The target is a DUF718 domain-containing protein from Alphaproteobacteria.

Target sequence: MMAAMNIVRMRVKPEREAEWLRFHRERDIGDFEGMTSLRVIRIGEHEYMVLGEWISMEALAATRPTMIAALDDFRDMLEELAEGGAVTDPRSGEVVIERLP

Starting binder: DEYEDVKKLSIDELERKLEEAKEEYFDFKANNPGASKAELAYYKSQFIYLKYAYKRRLREEAAQ

Here is the predicted structure of the unmutated complex.
């Protein structure tokens, strides 16, 4: 069984950034069965990636509808990433190489 | 739009469905200690999806 990751890039409205960070600091990740870690990294001005690690692709796939529904908790805090209206830029995949010290 | 199907329910009906899905998840978990993480994720996501849908409905009602 191979671990998986989902990686979601988003840009946060400047006036809502403190609220968005507080939401992620306080959220209950126990709702996402099979998630092994959640990280939020800043990659630019008001721009972030939310990184989820999962025990398997199967667990990630089973939980994806819930993650999409949960996006509604902060969707209104996000800016469009590009012309065309999308507010998130998601990627996911299996971990094919893992190196641990 | 994954919310579209539950949007037709009254808030009371949505709350009932949430409680039913919650019971189903915990019953499945208790009765199937050998279940895979994917099976658990399926049942838990049915319950938690409705929790988020109910939470969304509460926000929408408050904004009116």
């Amino acid at each position: 069984m191979m671990a998986a990751m989902n990686i979601v890039r988003m840009r946060v409205k400047p006036e809502r950034e403190a609220e968005w960070l507080r939401f992620h600091r306080e959220r209950d990740i126990g709702d996402f069965e099979g998630m092994t870690s959640l990280r939020v990294i800043r990659i630019g001005e008001h721009e972030y990636m939310v990184l989820g690690e999962w025990i398997s692709m199967e667990a990630l796939a089973a939980t994806r509808p819930t993650m999409i529904a949960a996006l509604d908790d902060f969707r209104d805090m996000l800016e469009e990433l590009a012309e065309g209206g999308a507010v998130t830029d998601p990627r996911s995949g299996e971990v094919v190489i893992e190196r641990l010290p | 739009d994954e919310y579209e199907d539950v949007k037709k329910l009254s808030i009371d009906e949505l709350e009932r469905k949430l409680e039913e899905a919650k019971e189903e998840y915990f019953d499945f978990k208790a009765n199937n200690p050998g279940a895979s993480k994917a099976e658990l994720a399926y049942y838990k996501s049915q319950f938690i999806y409705l929790k988020y849908a109910y939470k969304r409905r509460l926000r929408e009602e408050a904004a009116q």

All structures here are computer models, and every effect on binding is predicted from them rather than measured.

## Round 1: Lys55

Grafting Lys55 to Leu onto the starting binder is predicted to loosen its grip. In the binder's second helix, Lys55 forms a salt bridge with target Asp73. Leucine cannot, and its greasy side chain may sit poorly beside that acid. No reliable pose emerges, so we keep the starting design.

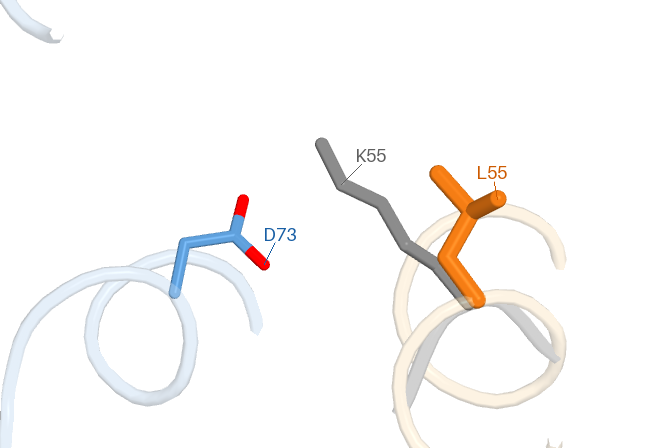
Lys55 to Leu near target Asp73, overlaid on the earlier pose, with the old side chain gray, the new one orange and the target blue. These views use one predicted model apiece and draw its polar contacts as dashes; the discussion ignores those that don't recur across predictions.

## Round 2: Ser45 and Lys51

Modelling Ser45 to Met with Lys51 to Arg suggests poorer binding. Ser45 hydrogen-bonds to the backbone of target Ala62, and Lys51 pairs with target Asp31. Arginine keeps the charge, but methionine removes a hydroxyl and may crowd a close fit. The pose is too uncertain to check this.

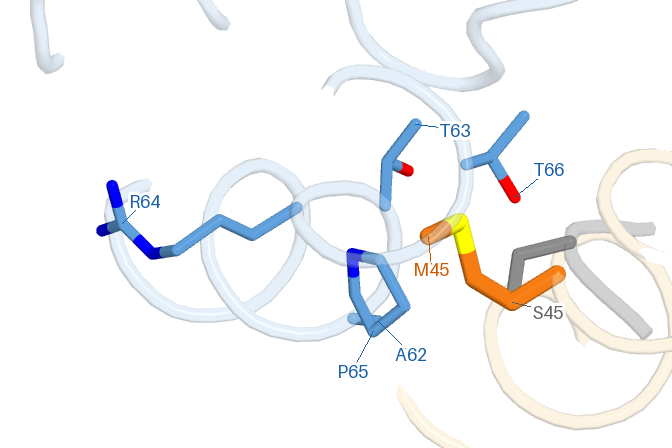
Ser45 to Met on the earlier pose, beside target Ala62 through Thr66.

## Round 3: Asp12, Lys37 and Lys55

Versus the starting design, a binder with Asp12 to Glu, Lys37 to Val and Lys55 to Gly is predicted to bind better. Val37 gives up a salt bridge to target Glu33 but still rests against target Ile55, a natural hydrophobic partner. Gly55 loses target Asp73, which binder Arg56 picks up, so the Lys55 bridge appears dispensable. Position 12 makes no lasting contact. The credit cannot be divided, and all three carry forward.

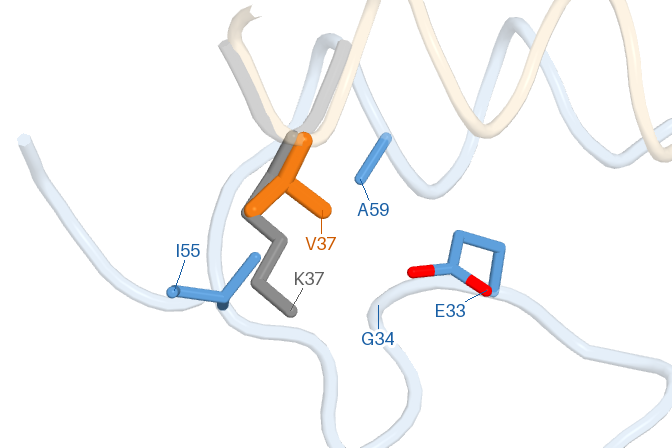
Lys37 to Val, with target Glu33, Gly34, Ile55 and Ala59.

## Round 4: Gln46, Ile48 and Arg59

Carrying Gln46 to Val, Ile48 to Leu and Arg59 to Lys, the modelled complex appears far less stable than the best design so far. Gln46 only grazes target Pro65, while Ile48 lies against target Asp31 and Thr66, and Arg59 pairs with target Asp73. The last two replacements preserve chemistry, so shape or reach may matter, though no dependable pose shows how.

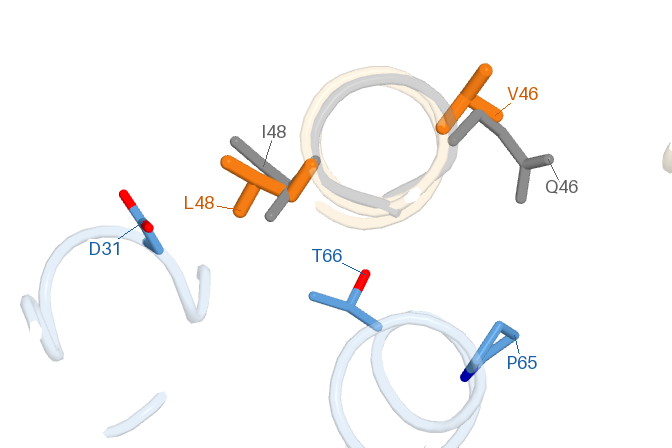
Ile48 to Leu and Gln46 to Val, with target Asp31, Pro65 and Thr66.

## Round 5: Lys51, Tyr52 and Arg56

The mutant with Lys51 to Arg, Tyr52 to Phe and Arg56 to Asn should bind much less avidly than the best design so far. Its placement is uncertain. Phenylalanine lacks the hydroxyl for Tyr52's hydrogen bond to target Asp31, and asparagine cannot form Arg56's salt bridge to target Asp73. Arginine at 51 could still pair with Asp31.

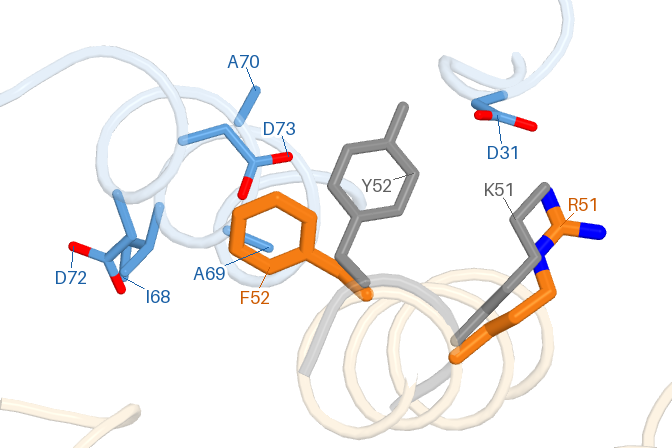
Tyr52 to Phe and Lys51 to Arg on the earlier pose, near target Asp31, Ala69, Ala70 and Asp73.

## Round 6: Tyr42, Lys44 and Ser45

Under Tyr42 to Trp, Lys44 to Arg and Ser45 to Ala, the interface is expected to become much weaker. Tyr42 is peripheral, but Lys44 bonds to target Glu33 and the backbone of Gly30, an arrangement arginine may not reproduce. Alanine also removes Ser45's hydroxyl beside target Ala62. Without a clear pose, these remain guesses.

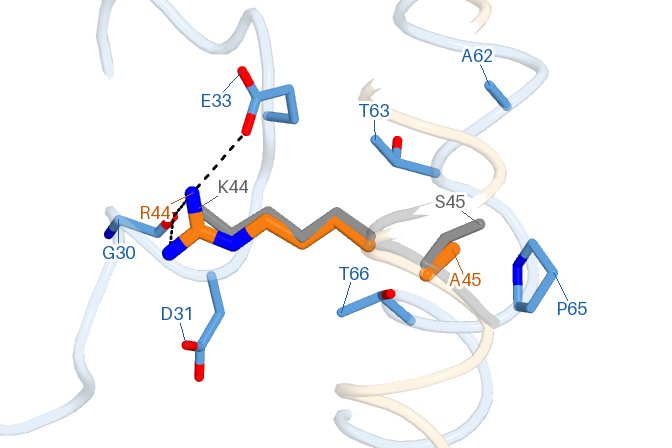
Lys44 to Arg and Ser45 to Ala, near target Gly30, Glu33, Ala62 and Thr66.

## Round 7: Ala38, Leu40 and Lys44

Grafting Ala38 to Lys, Leu40 to Ile and Lys44 to Leu onto the best design so far loosens its predicted grip. Positions 38 and 40 lose their contacts with target Glu58 and Glu33, respectively. Leu44 lies against target Glu33 and Ala62 but has neither of lysine's polar bonds. The binder shifts, perhaps because those bonds held it in register.

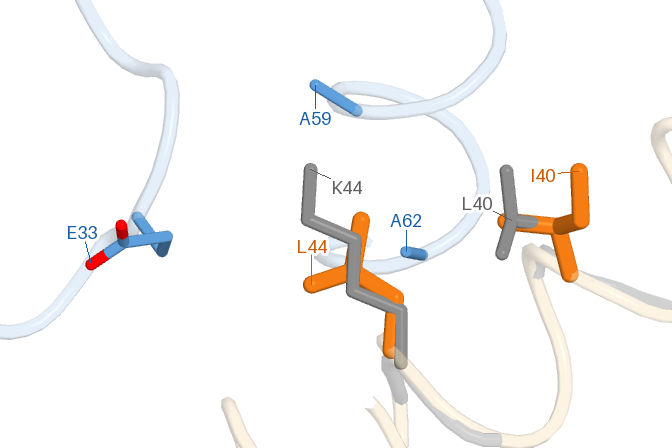
Lys44 to Leu and Leu40 to Ile, with the old binder overlaid on the new pose, near target Glu33, Ala59 and Ala62.

## Round 8: Glu2, Glu4 and Tyr42

Modelling Glu2 to Leu, Glu4 to Pro and Tyr42 to Phe suggests roughly unchanged binding. The first two sit in the binder's opening loop without lasting target contacts, and either ring at 42 merely brushes target Ala62. We keep none of them.

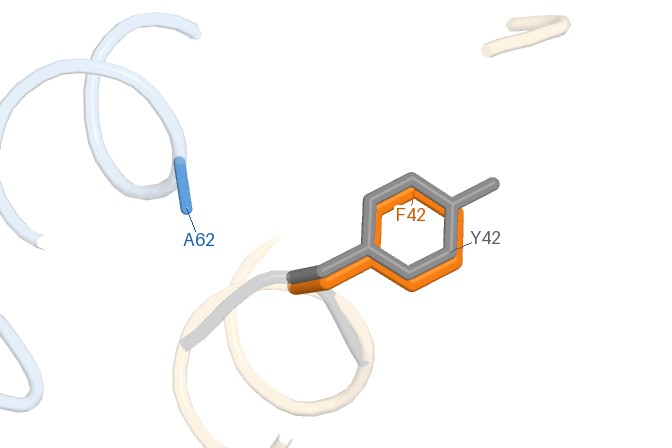
Tyr42 to Phe beside target Ala62.

## Round 9: Tyr42, Arg56 and Arg59

Versus the best design so far, the combination of Tyr42 to Thr, Arg56 to Gln and Arg59 to His is predicted to bind far worse. Both arginines form salt bridges with target Asp73, whereas glutamine is neutral and histidine mostly so. That lost charge seems a likelier cause than the peripheral replacement at 42, though the pose is unresolved.

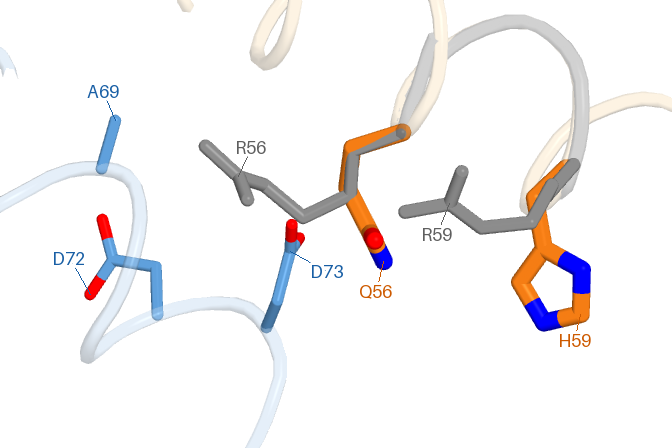
Arg56 to Gln and Arg59 to His on the earlier pose, with target Ala69, Asp72 and Asp73.

## Round 10: Val37, Ile48 and Leu58

Carrying Val37 to Pro, Ile48 to Pro and Leu58 to Lys, the complex appears much less stable in prediction and has no convincing pose. Binder Leu58 makes no lasting contact, but Val37 meets target Ile55, and Ile48 meets target Asp31 and Thr66. Proline cannot donate a backbone hydrogen bond, so at 48 it probably distorts the middle of the binding helix.

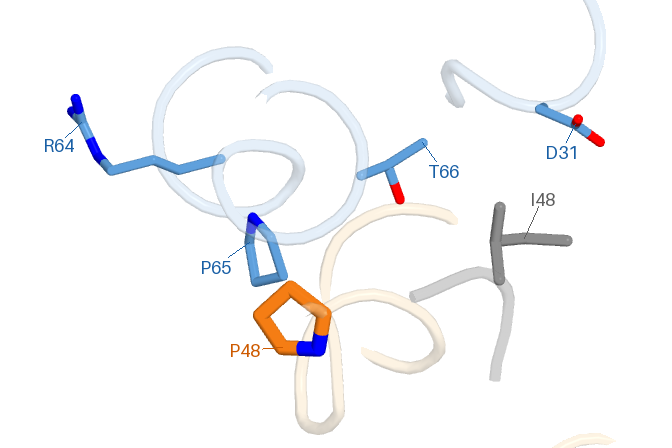
Ile48 to Pro on the earlier pose, with target Asp31, Arg64, Pro65 and Thr66.

## Round 11: Glu24

The Glu24 to Arg mutant should bind more avidly than the best design so far. Neither side chain, on the binder's first helix, holds a target contact. Elsewhere, binder Tyr3 gains contacts with target Ala69 and Asp72, while binder Tyr49 loses Ala69. The charge reversal may suit this acidic target surface at a distance. Arg24 carries forward.

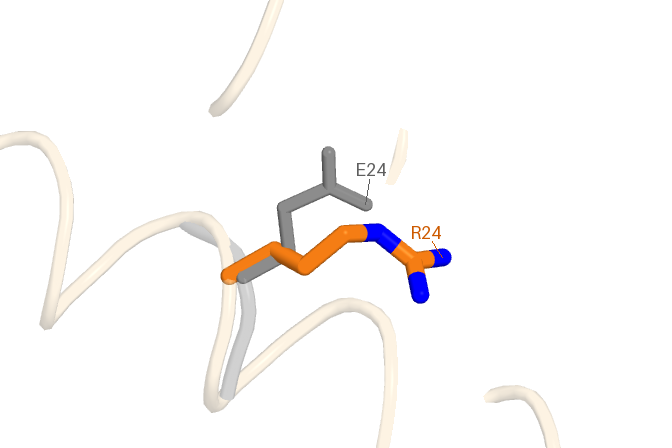
Glu24 to Arg, with no target residue close enough to draw.

## Round 12: Lys44

Under Lys44 to Glu, the interface is predicted to become far weaker, and no trustworthy pose remains. Lysine donates a hydrogen bond to the backbone of target Gly30 and pairs with Glu33. Glutamate can do neither and probably repels Glu33. Because this replacement comes alone, it ties the loss directly to position 44.

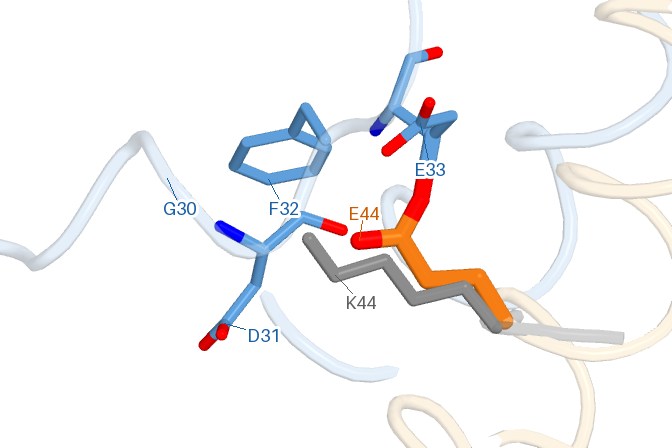
Lys44 to Glu, with target Gly30, Asp31, Phe32 and Glu33.

## Round 13: Asp27 and Val37

Grafting Asp27 to Ser and Val37 to Thr onto the best design so far is expected to loosen its grip. Binder position 27 has no lasting contact either way. Thr37 keeps target Ile55 and also touches Glu33, while binder Tyr3 moves from target Ala69 and Asp72 to Pro65. A hydroxyl may suit Ile55 less than a methyl does, but the contacts give no clear cause.

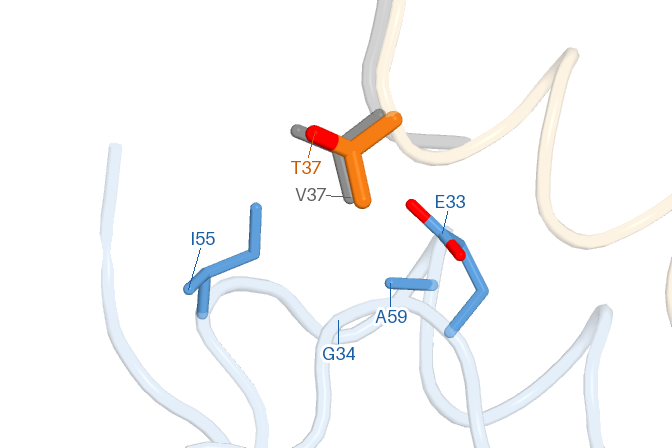
Val37 to Thr, with target Glu33, Gly34, Ile55 and Ala59.

## Round 14: Val6 and Leu50

Modelling Val6 to Pro with Leu50 to Tyr suggests better binding. Neither position, in the opening loop and second helix respectively, engages the target steadily. Binder Val37 adds contact with target Glu33, and Lys44 with target Asp31. Tyr3 moves much as in the previous round, so its move explains neither outcome. The benefit is presumably indirect, and both replacements carry forward.

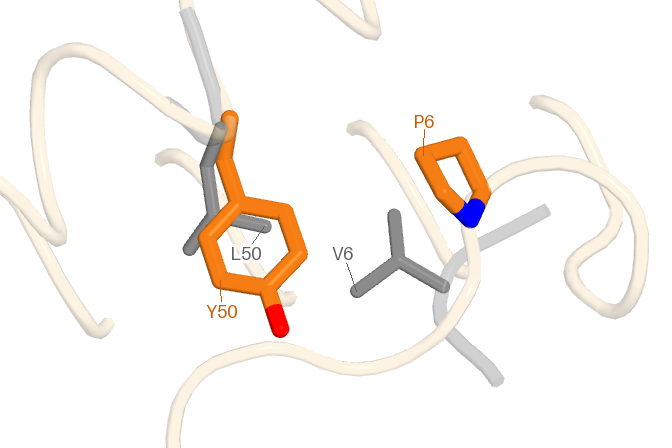
Val6 to Pro and Leu50 to Tyr, with no target residue near enough to show.

## Round 15: Ala38 and Tyr49

Versus the best design so far, Ala38 to Asn with Tyr49 to Trp is predicted to bind far worse. Asn38 still touches target Glu58 and adds hydrogen bonds to it and Ser56. However, Trp49 trades target Thr66 and Ala69 for Pro65, and binder Ser45 loses a hydrogen bond to Thr66. New bonds at the edge apparently cannot offset a disturbed centre.

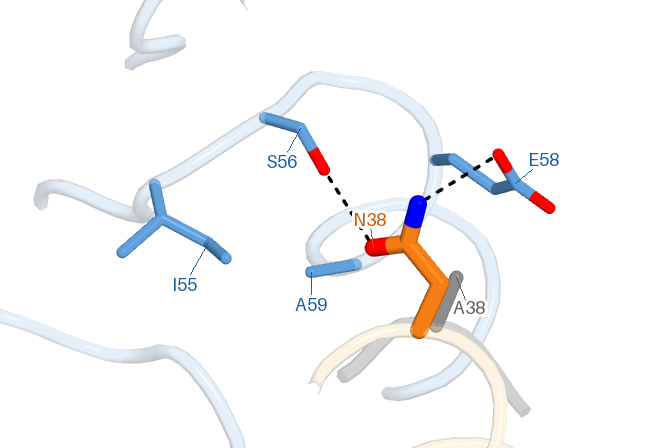
Ala38 to Asn, with target Ile55, Ser56, Glu58 and Ala59.

## Round 16: Tyr42

Carrying Tyr42 to Phe alone, the modelled complex appears about as stable as the best design so far. Both rings just skim target Ala62, so the hydroxyl seems to contribute little. Tyr42 stays.

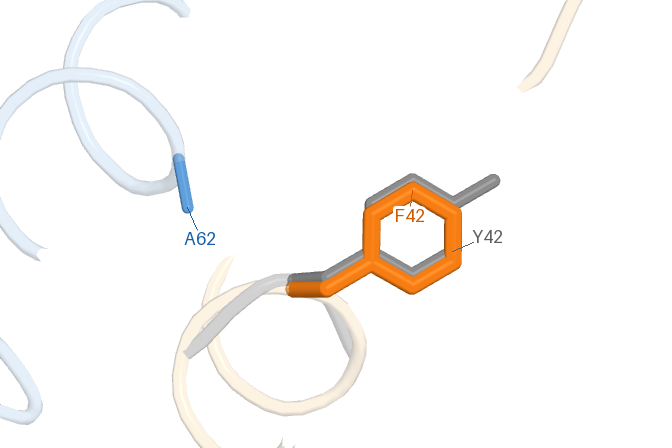
Tyr42 to Phe next to target Ala62.

## Round 17: Leu14 and Phe47

The mutant with Leu14 to Ile and Phe47 to Trp should bind more avidly than the best design so far. These positions, one on each helix, make no lasting target contact before or after, so contacts do not explain the gain. Packing within the binder might improve. Both carry forward.

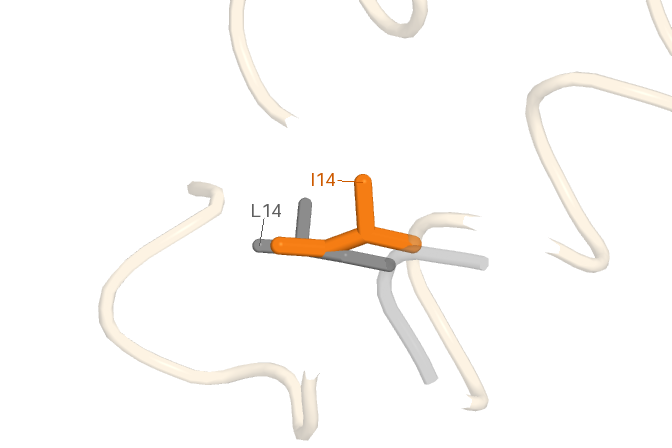
Leu14 to Ile, with no target residue within drawing range.

## Round 18: Tyr25, Lys44 and Arg56

Under Tyr25 to Phe, Lys44 to His and Arg56 to Tyr, the interface is expected to become much weaker. Phe25 loses a faint touch on target Glu33. His44 hydrogen-bonds to Glu33 but gives up the salt bridge and the bond to target Gly30. Tyr56 rests on target Asp72 without pairing with Asp73. Losing two charged anchors is the likely cost.

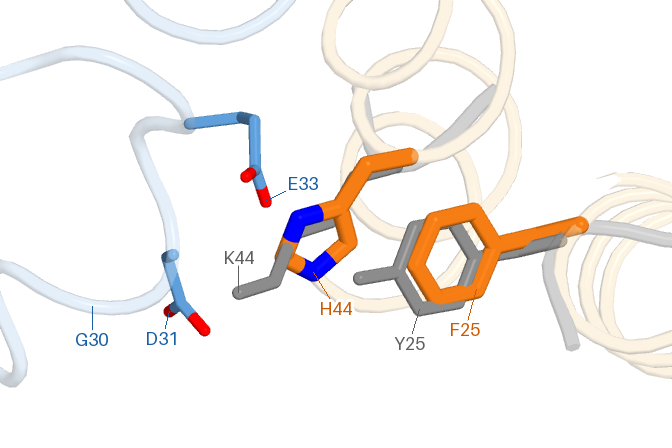
Lys44 to His and Tyr25 to Phe, with target Gly30, Asp31 and Glu33.

## Round 19: Ala38 and Tyr49

Grafting Ala38 to Met and Tyr49 to Lys onto the best design so far greatly loosens its predicted grip. Methionine adds bulk where alanine fits against target Glu58, and lysine removes the ring covering target Thr66 and Ala69. Either could be responsible, and the model settles on no pose.

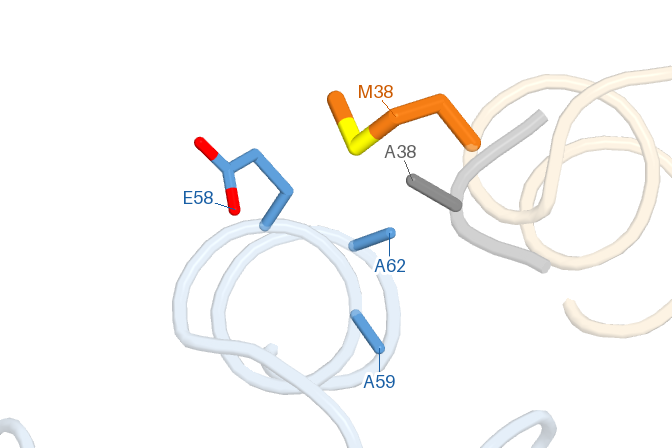
Ala38 to Met, with target Glu58, Ala59 and Ala62.

## The final design

The best design overall comes from round 17 and is predicted to bind far better than the start, with a confidently modelled interface. It carries Val6 to Pro, Asp12 to Glu, Leu14 to Ile, Glu24 to Arg, Lys37 to Val, Phe47 to Trp, Leu50 to Tyr and Lys55 to Gly.

Final binder: DEYEDPKKLSIEEIERKLEEAKERYFDFKANNPGASVAELAYYKSQWIYYKYAYGRRLREEAAQ

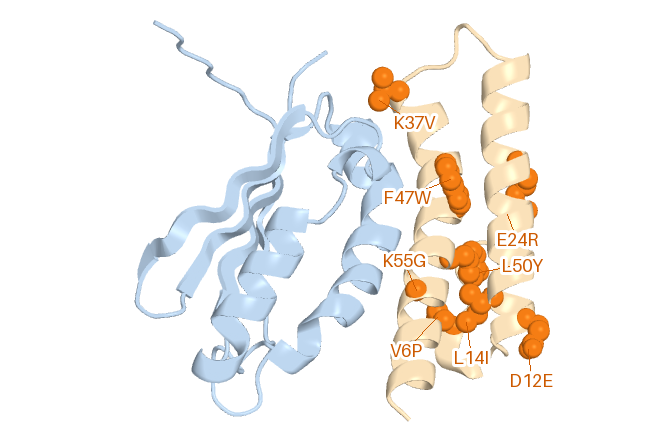
The final complex, with the target pale blue, the binder pale orange and the changed side chains as orange spheres.

## What the predictions favor

The predictions favor a helix that presents positive charges to the target's acids: Lys44 to Glu33, Lys51 to Asp31, and Arg56 and Arg59 to Asp73. The evidence is most direct for Lys44, since the others change only in groups.

Around these anchors, the favored binder has small Ala38 and Ala41 against target Glu58 and Glu33, hydrophobic Val37 on target Ile55, and a Ser45 hydroxyl near target Ala62 and Thr66. Binder Ile48 and Tyr49 cover target Thr66, while Tyr52 hydrogen-bonds to target Asp31.

Avoid an acid at binder position 44 or leucine at 55. Be wary of neutralizing the arginines, enlarging Ala38, replacing Tyr49 or putting proline in the binding helix. Position 42 tolerates phenylalanine, and positions away from the interface deserve exploring, since most of the retained replacements lie there.